Engineering a nanobody against an AsnC/Lrp protein

The target was the transcription regulator AsnC/Lrp ligand binding domain-containing protein from the TACK group.

Target sequence: MIYPLLSACVLIRTVHGRFEDVVSSFRNWKAVKRVFPTLGRYDVVVDLEVSDLKELSATVLRMGNFAGVVFSETLVEIQR

Starting nanobody, numbered sequentially rather than by an antibody scheme: QVQLQESGGGLVQPGGSLRLSCAASGDVPSIVIVGWYRQSPGKQRELVATIVGKNNTIHVYSVKGRFTISRENAKNAWYLQMNSLKPEDTGVYYCHAKTKSGRDSWGQGTQVTVSS

Folding the sequences together gives this model.
């Protein structure tokens, strides 16, 4: 039996001038499928793939503690 | 140790709103994650929304735009505002907290029933 992975999209607001460091750093994280800058309410989008909600929460906490991250909102699709 | 108590559930018509409250006591400063989970009969408890650290929210896609998790520091309380309720939102809603040390605490749950 294969356990499904969770897919999530993390929308991140950064302090002015910090989005490049956030993108460079998060690109290398195990759970990160892709990361790119955006315009609007959020500055960075991160596409995650994680094994469970525990890993998701830990990853989001680590992102939120990264220097320059102000807030984030994550949407997760619970797979059947 | 952290103790949690949910309130605010009830019976509501489709399209209605409820606000669930989760009051925390004990070692509240140690809490780093608070979440709302729900359980329908015969199903496993599933995530609805969490707030992680200071300002990082997680919502399952199916509740995007309808539910909002928030906190009120002055009352050691977290809320789930539920709008545009649908019959599929029916279930027992549990508050969950995780501390800095990794300890999990759960409330006893509050019933939400959405029916005509």
């Amino acid at each position: 039996m294969i356990y499904p992975l969770l897919s999530a999209c993390v929308l991140i607001r950064t302090v002015h001038g910090r989005f490049e460091d956030v993108v460079s750093s998060f690109r290398n994280w195990k759970a990160v499928k892709r990361v790119f800058p955006t315009l609007g309410r959020y500055d960075v989008v991160v596409d995650l793939e994680v094994s469970d909600l525990k890993e998701l929460s830990a990853t989001v906490l680590r992102m939120g503690n990264f220097a320059g991250v102000v807030f984030s909102e994550t949407l997760v699709e619970i797979q059947r | 140790q952290v103790q949690l108590q949910e309130s605010g559930g009830g019976l509501v018509q489709p399209g209605g709103s409820l606000r669930l409250s989760c009051a925390a006591s004990g070692d509240v400063p140690s809490i780093v994650i608070v979440g709302w989970y729900r359980q329908s009969p015969g199903k496993q408890r599933e995530l609805v929304a969490t707030i992680v650290g200071k300002n990082n929210t997680i919502h399952v896609y199916s509740v995007k735009g309808r539910f909002t998790i928030s906190r009120e520091n002055a009352k050691n309380a977290w809320y789930l505002q539920m709008n545009s309720l649908k019959p599929e939102d029916t279930g027992v809603y549990y508050c969950h907290a995780k501390t800095k040390s990794g300890r999990d605490s759960w409330g006893q749950g509050t019933q939400v029933t959405v029916s005509s």

All structures and shifts in binding described here were predicted by computation, and none was observed experimentally.

The first round paired N56L with T57S in the binder's CDR2, and scoring suggested far poorer binding to the target. Binder N56 had hydrogen-bonded to target S72, while the backbone of binder T57 had paired with those of target S72 and T74. The variant could not be placed reliably. Leucine lacks asparagine's polar amide, and serine favors a strand less than threonine does, so either change could have been responsible.

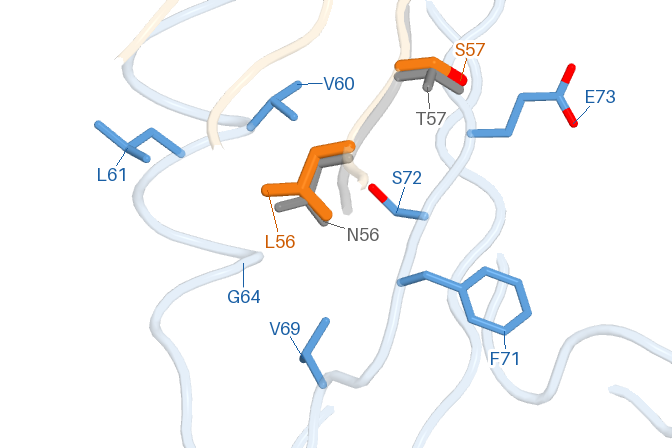
N56L and T57S near target V60, F71, S72 and E73, with old side chains in gray, new ones in orange and target residues in blue. In every panel, a dashed line is a polar contact in that particular model; a bond that most other predictions lack is treated as absent in the text.

If tested, K98E with T99S in CDR3 would be expected to come out far ahead of the parent sequence. Neither original residue had made a steady contact, but the new E98 formed a salt bridge with K54 on a target helix, while binder S99 remained unengaged. Offering that lysine a negative charge in place of a positive one was the likely benefit, although this round did not separate the changes. Both entered the parent sequence.

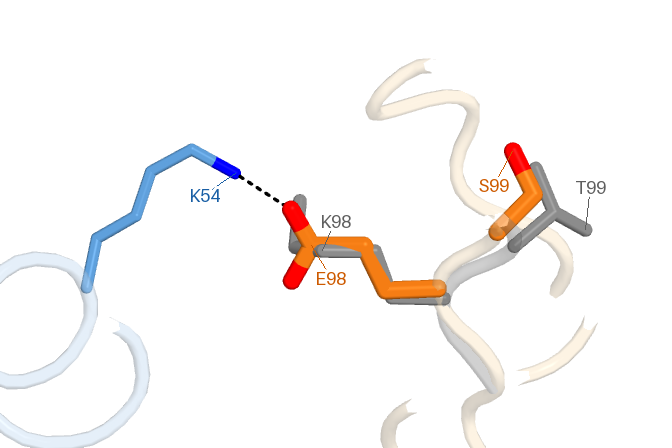
K98E and T99S, shown with target K54.

According to the prediction, E98Y made the binder far worse at holding the target. The glutamate had formed a salt bridge with target K54, and with tyrosine no dependable binding arrangement emerged. A neutral aromatic ring was apparently a poor substitute for the carboxylate, which supported a role for E98 in the preceding gain.

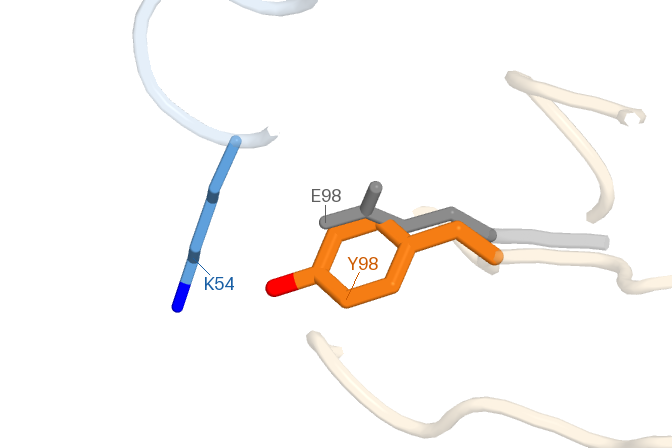
E98Y, shown with target K54.

Carrying V52I in CDR2, the nanobody was predicted to be a much weaker binder than the parent sequence. Binder V52 had rested against V60 and L61, a hydrophobic patch on the target's helical surface. Isoleucine preserved that chemistry and added only one carbon, yet the variant's position on the target became uncertain. The valine may already have filled the available space.

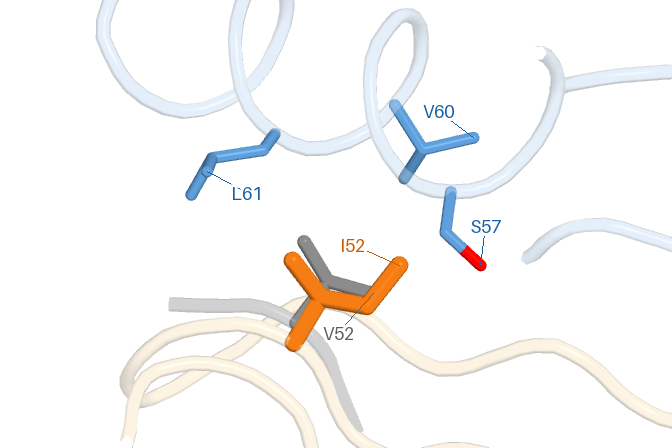
V52I beside target S57, V60 and L61.

Scoring N55G in CDR2 suggested much poorer binding. The glycine retained the backbone hydrogen bond to target S72 but lost the asparagine's packing against target F71. Backbone pairing alone therefore seemed insufficient here. Glycine may also have loosened the loop, raising the cost of ordering it against the target strand.

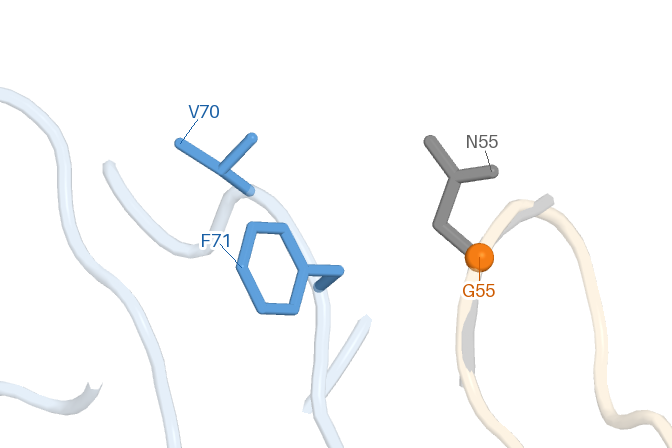
N55G beside target V70 and F71.

In a test, the CDR2 change I58V would be expected to fall behind the parent sequence. Binder I58 had reached target L56 and V60 on the helical surface and T74 on the strand. Valine kept the latter two contacts but no longer reached target L56, suggesting that isoleucine's extra carbon helped fill the space between helix and strand.

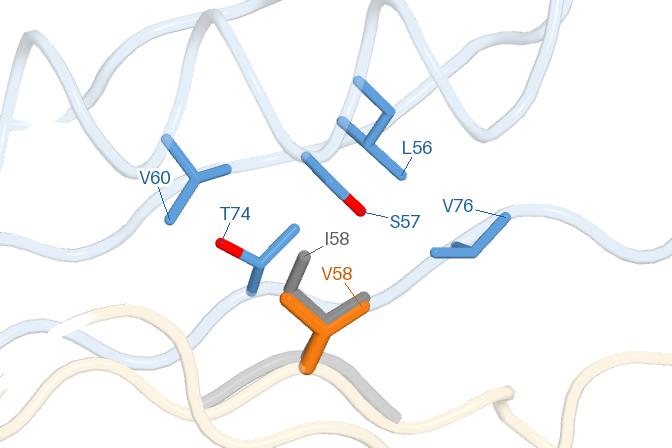
I58V among target L56, V60, T74 and V76.

The prediction for I33V in CDR1 was a binder better at holding the target. Isoleucine had only grazed target S57, whereas the smaller valine packed against it, and binder N56 gained a contact with target V60. Trimming the side chain may have let the neighboring surfaces settle closer together. I33V was carried forward.

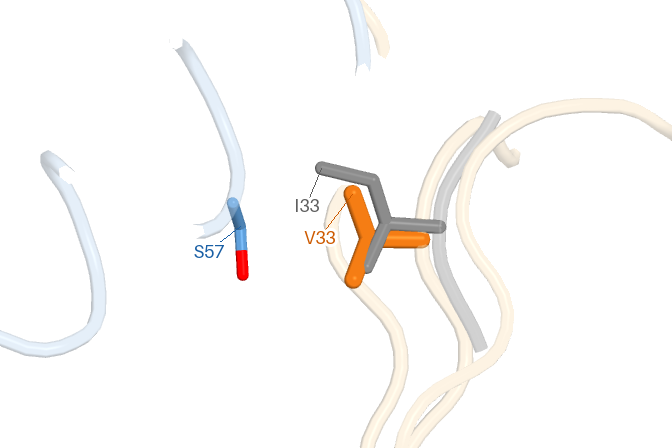
I33V beside target S57.

With T50G in CDR2, predicted binding was about the same as for the parent sequence. The threonine's marginal contact with target S57 disappeared. Elsewhere, binder Y37 gained packing against target L53, while binder I58 lost its contact with target V60. These shifts may have offset one another, and the parent sequence kept T50.

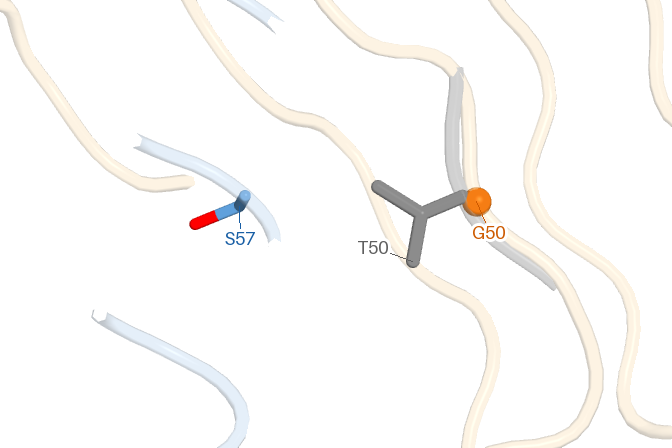
T50G, shown with target S57.

Evaluating E98Q pointed to far poorer predicted binding. Glutamine has nearly the size and shape of glutamate, but it merely brushed target K54, where glutamate had made a salt bridge. This close comparison implied that the negative charge itself mattered, and that a polar group of similar reach could not replace it.

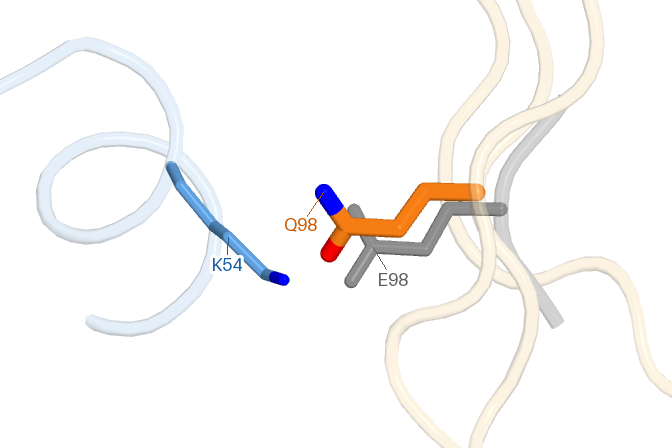
E98Q, shown with target K54.

Put to a test, D104F in CDR3 would be expected to trail the parent sequence by a wide margin. Binder D104 had supplied another salt bridge to target K54, and the phenylalanine variant had no trustworthy modelled placement. Exchanging a small acid for a bulky hydrophobic ring probably deprived the lysine of a partner and may also have crowded it.

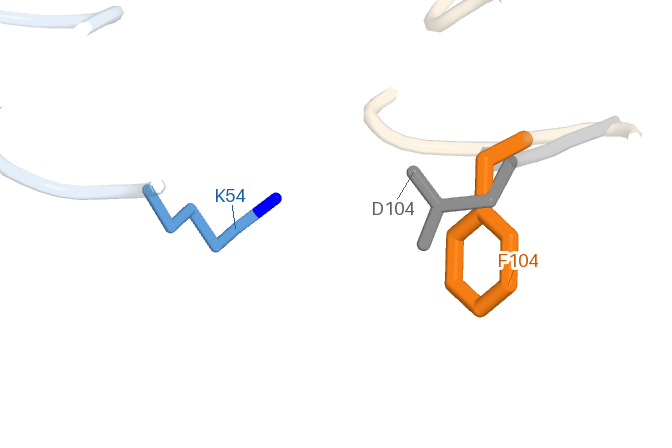
D104F, shown with target K54.

According to the calculation, V32M in CDR1 together with G102Y in CDR3 left the binder worse at holding the target. Methionine packed against target L61, which valine had scarcely reached. However, the backbone hydrogen bond from binder G102 to target K54 gave way to a glancing contact. Tyrosine may have disturbed a loop shape that glycine allowed, outweighing the new packing, but neither change was examined alone.

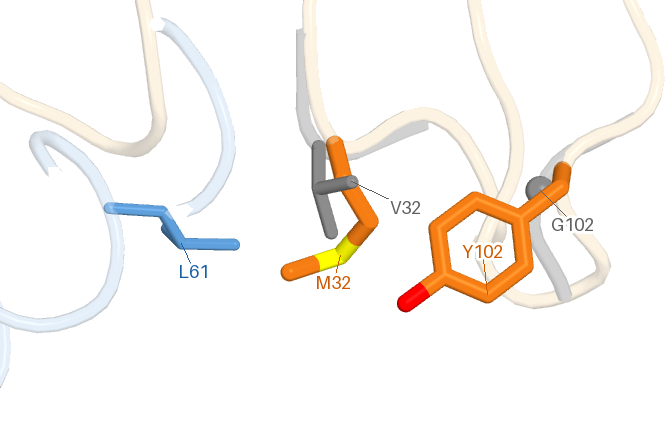
V32M and G102Y, shown with target L61.

Bearing N55G and T57M, the nanobody was computed to be a far weaker binder than the parent sequence. The original residues had together paired with the backbone of target S72 and T74, and binder N55 had leaned on target F71. No convincing complex emerged for the variant. Because N55G had already been very damaging alone, this round revealed little about methionine at position 57.

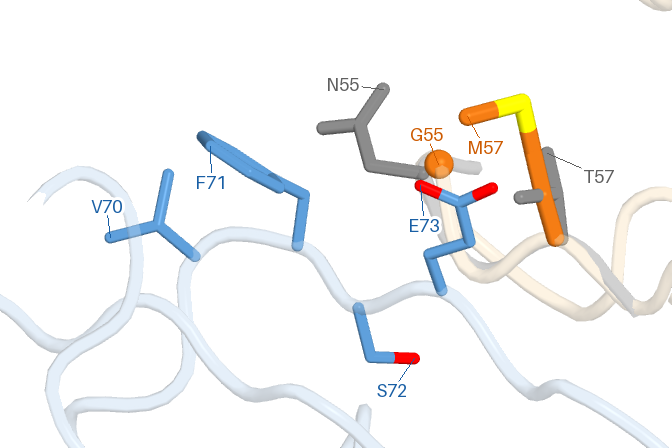
N55G and T57M near target V70, F71, S72 and E73.

Scoring V32I with N56A suggested better binding to the target. Binder I32, like the valine before it, only skimmed target L61. Alanine gave up the asparagine's hydrogen bonds to target S72 and made only faint contact with target V60 and S72. Next door, however, binder N55 gained packing against target G64 and V70 and a hydrogen bond to the G64 backbone. A smaller residue at 56 may have let N55 seat more fully, although the contributions of the two changes were not separated. Both joined the parent sequence.

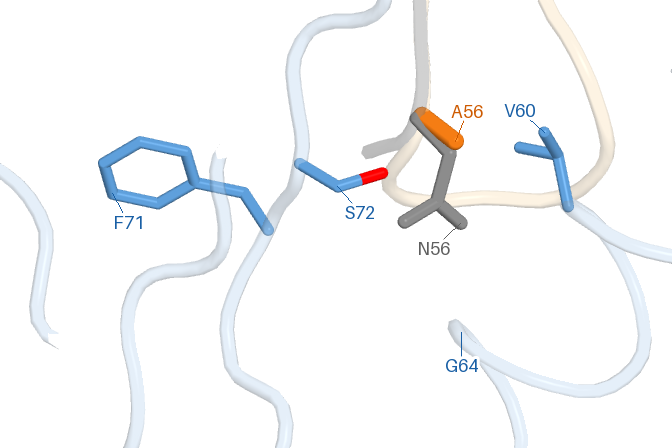
N56A among target V60, G64, F71 and S72.

If tested, D104S would be expected to finish behind the parent sequence. Serine made no lasting contact in place of the salt bridge to target K54, and binder E98 also stopped packing against that lysine. Since even a small polar replacement was unfavorable, bulk alone seemed unlikely to explain the earlier D104F result. Both changes had removed the charge.

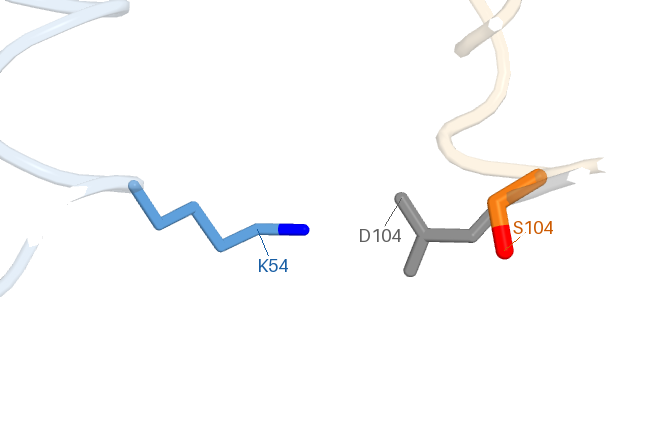
D104S, shown with target K54.

By the prediction, V52K with N55W made the binder much worse at gripping the target. Binder V52 had nestled against target S57, V60 and L61, while binder N55 had fitted against target G64, V70 and F71 and hydrogen-bonded to the target backbone. The variant's binding geometry was unresolved. A charge in a largely hydrophobic patch and a large ring in the asparagine's niche were both plausible causes.

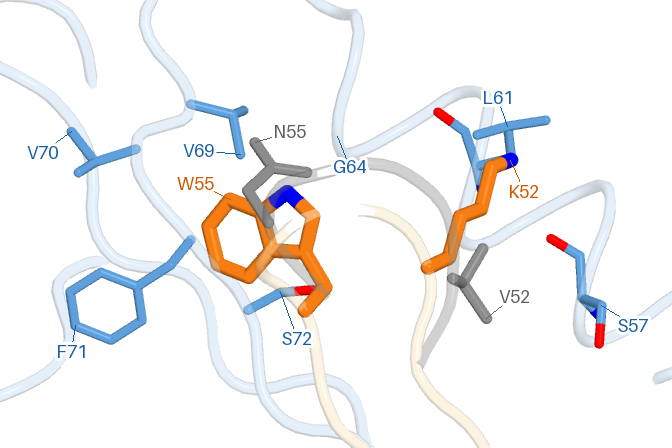
V52K and N55W, with the variant laid onto the earlier design's pose, near target S57, L61, G64, V70 and F71.

Carrying E98D, the nanobody was modelled as a weaker binder than the parent sequence. Aspartate kept the charge but lost both the packing and the salt bridge with target K54, and the bridge from binder D104 disappeared too. Position 98 thus appeared to need glutamate's length as well as its charge, perhaps to hold the lysine where both acids could reach it.

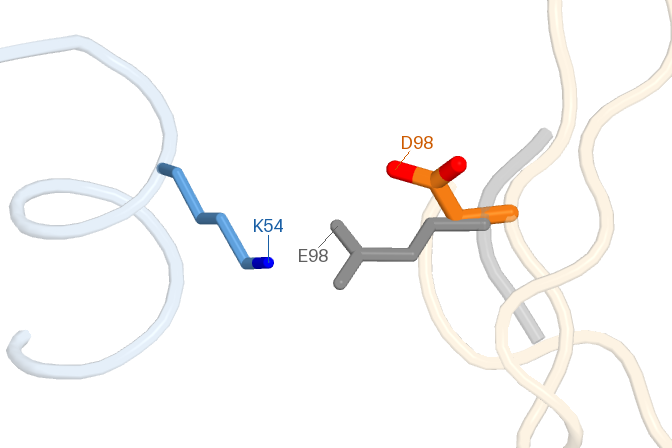
E98D, shown with target K54.

Assessing V34S in CDR1 pointed to better predicted binding. Neither valine nor serine touched the target consistently, but Y37 in the binder's framework gained packing against target L53. The effect was presumably indirect, and the contacts did not show how it arose. V34S was kept in the parent sequence.

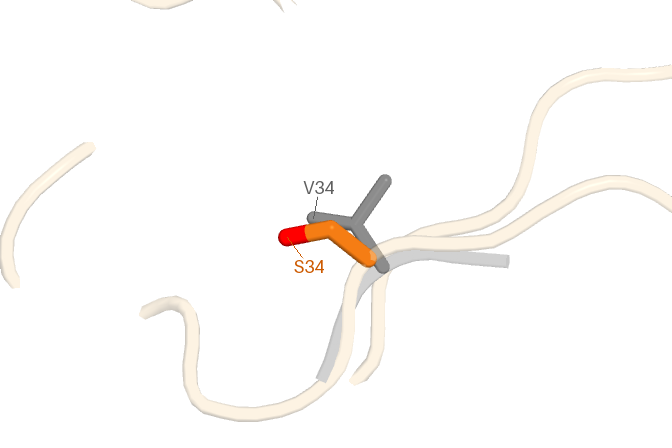
V34S, with no target residue close enough to be drawn.

On testing, G53L in CDR2 would be expected to land far behind the parent sequence. The leucine packed against target L61, which glycine had hardly touched, but binder N55 lost its packing against target G64 and V70 and its hydrogen bond to the G64 backbone. The added side chain probably shifted the loop, gaining a hydrophobic contact at the expense of a more valuable fit nearby.

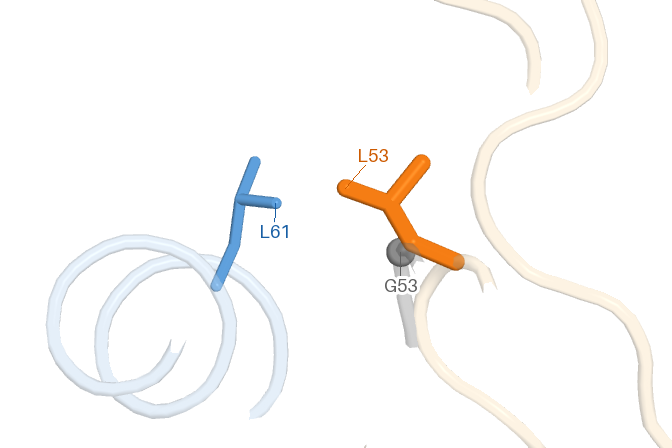
G53L beside target L61.

According to the prediction, I58F with D104N made the binder far worse at holding the target. Binder I58 had fitted among target L56, V60, T74 and V76, and binder D104 had paired with target K54. The variant could not be positioned with any certainty. Phenylalanine may have been too large for its site, and asparagine lacked the charge for a salt bridge, but their separate costs remained unknown.

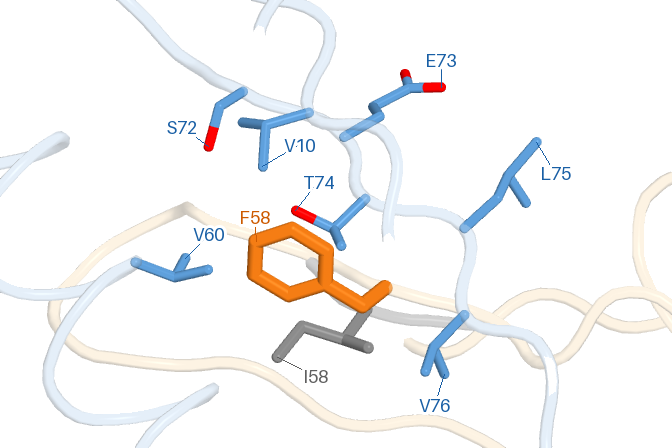
I58F, with the variant laid onto the earlier design's pose, near target V60, S72, T74 and V76.

The best design overall carried V32I, I33V, V34S, N56A, K98E and T99S. It was predicted to bind far better than the starting nanobody, and its interface was modelled with confidence.

Final sequence: QVQLQESGGGLVQPGGSLRLSCAASGDVPSIIVSGWYRQSPGKQRELVATIVGKNATIHVYSVKGRFTISRENAKNAWYLQMNSLKPEDTGVYYCHAESKSGRDSWGQGTQVTVSS

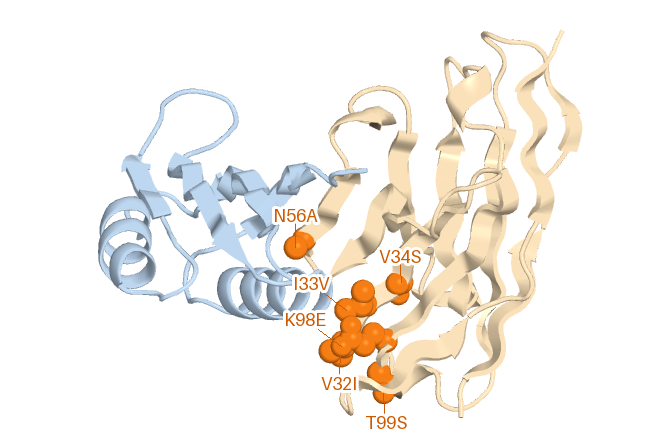
The whole final complex, with the target in pale blue, the binder in pale orange and side chains that differ from the start as orange spheres.

Taken together, the predictions favored a binder that paired with the target's strand while covering the adjacent helical surface. Binder N55, T57, H59 and Y61 supplied backbone hydrogen bonds along target S72, T74 and V76. Around this pairing, the preferred side chains were valine at 52 against target V60 and L61, isoleucine at 58 between helix and strand, and asparagine at 55 against target G64, V70 and F71, with glycine kept at 53. In the binder's framework, Y37 and L47 covered target L53, Y61 and K64 met target L75, and V60 met target I78, although none of these positions was varied.

The predictions also favored surrounding target K54 with the binder's glutamate at 98, aspartate at 104 and glycine backbone at 102. Smaller residues helped at binder positions 33 and 34, as did alanine at 56 when combined with isoleucine at 32. The changes to avoid were neutralizing either acid, shortening the side chain at 58 or 98, removing it at 55, and adding bulk at 52 or 53.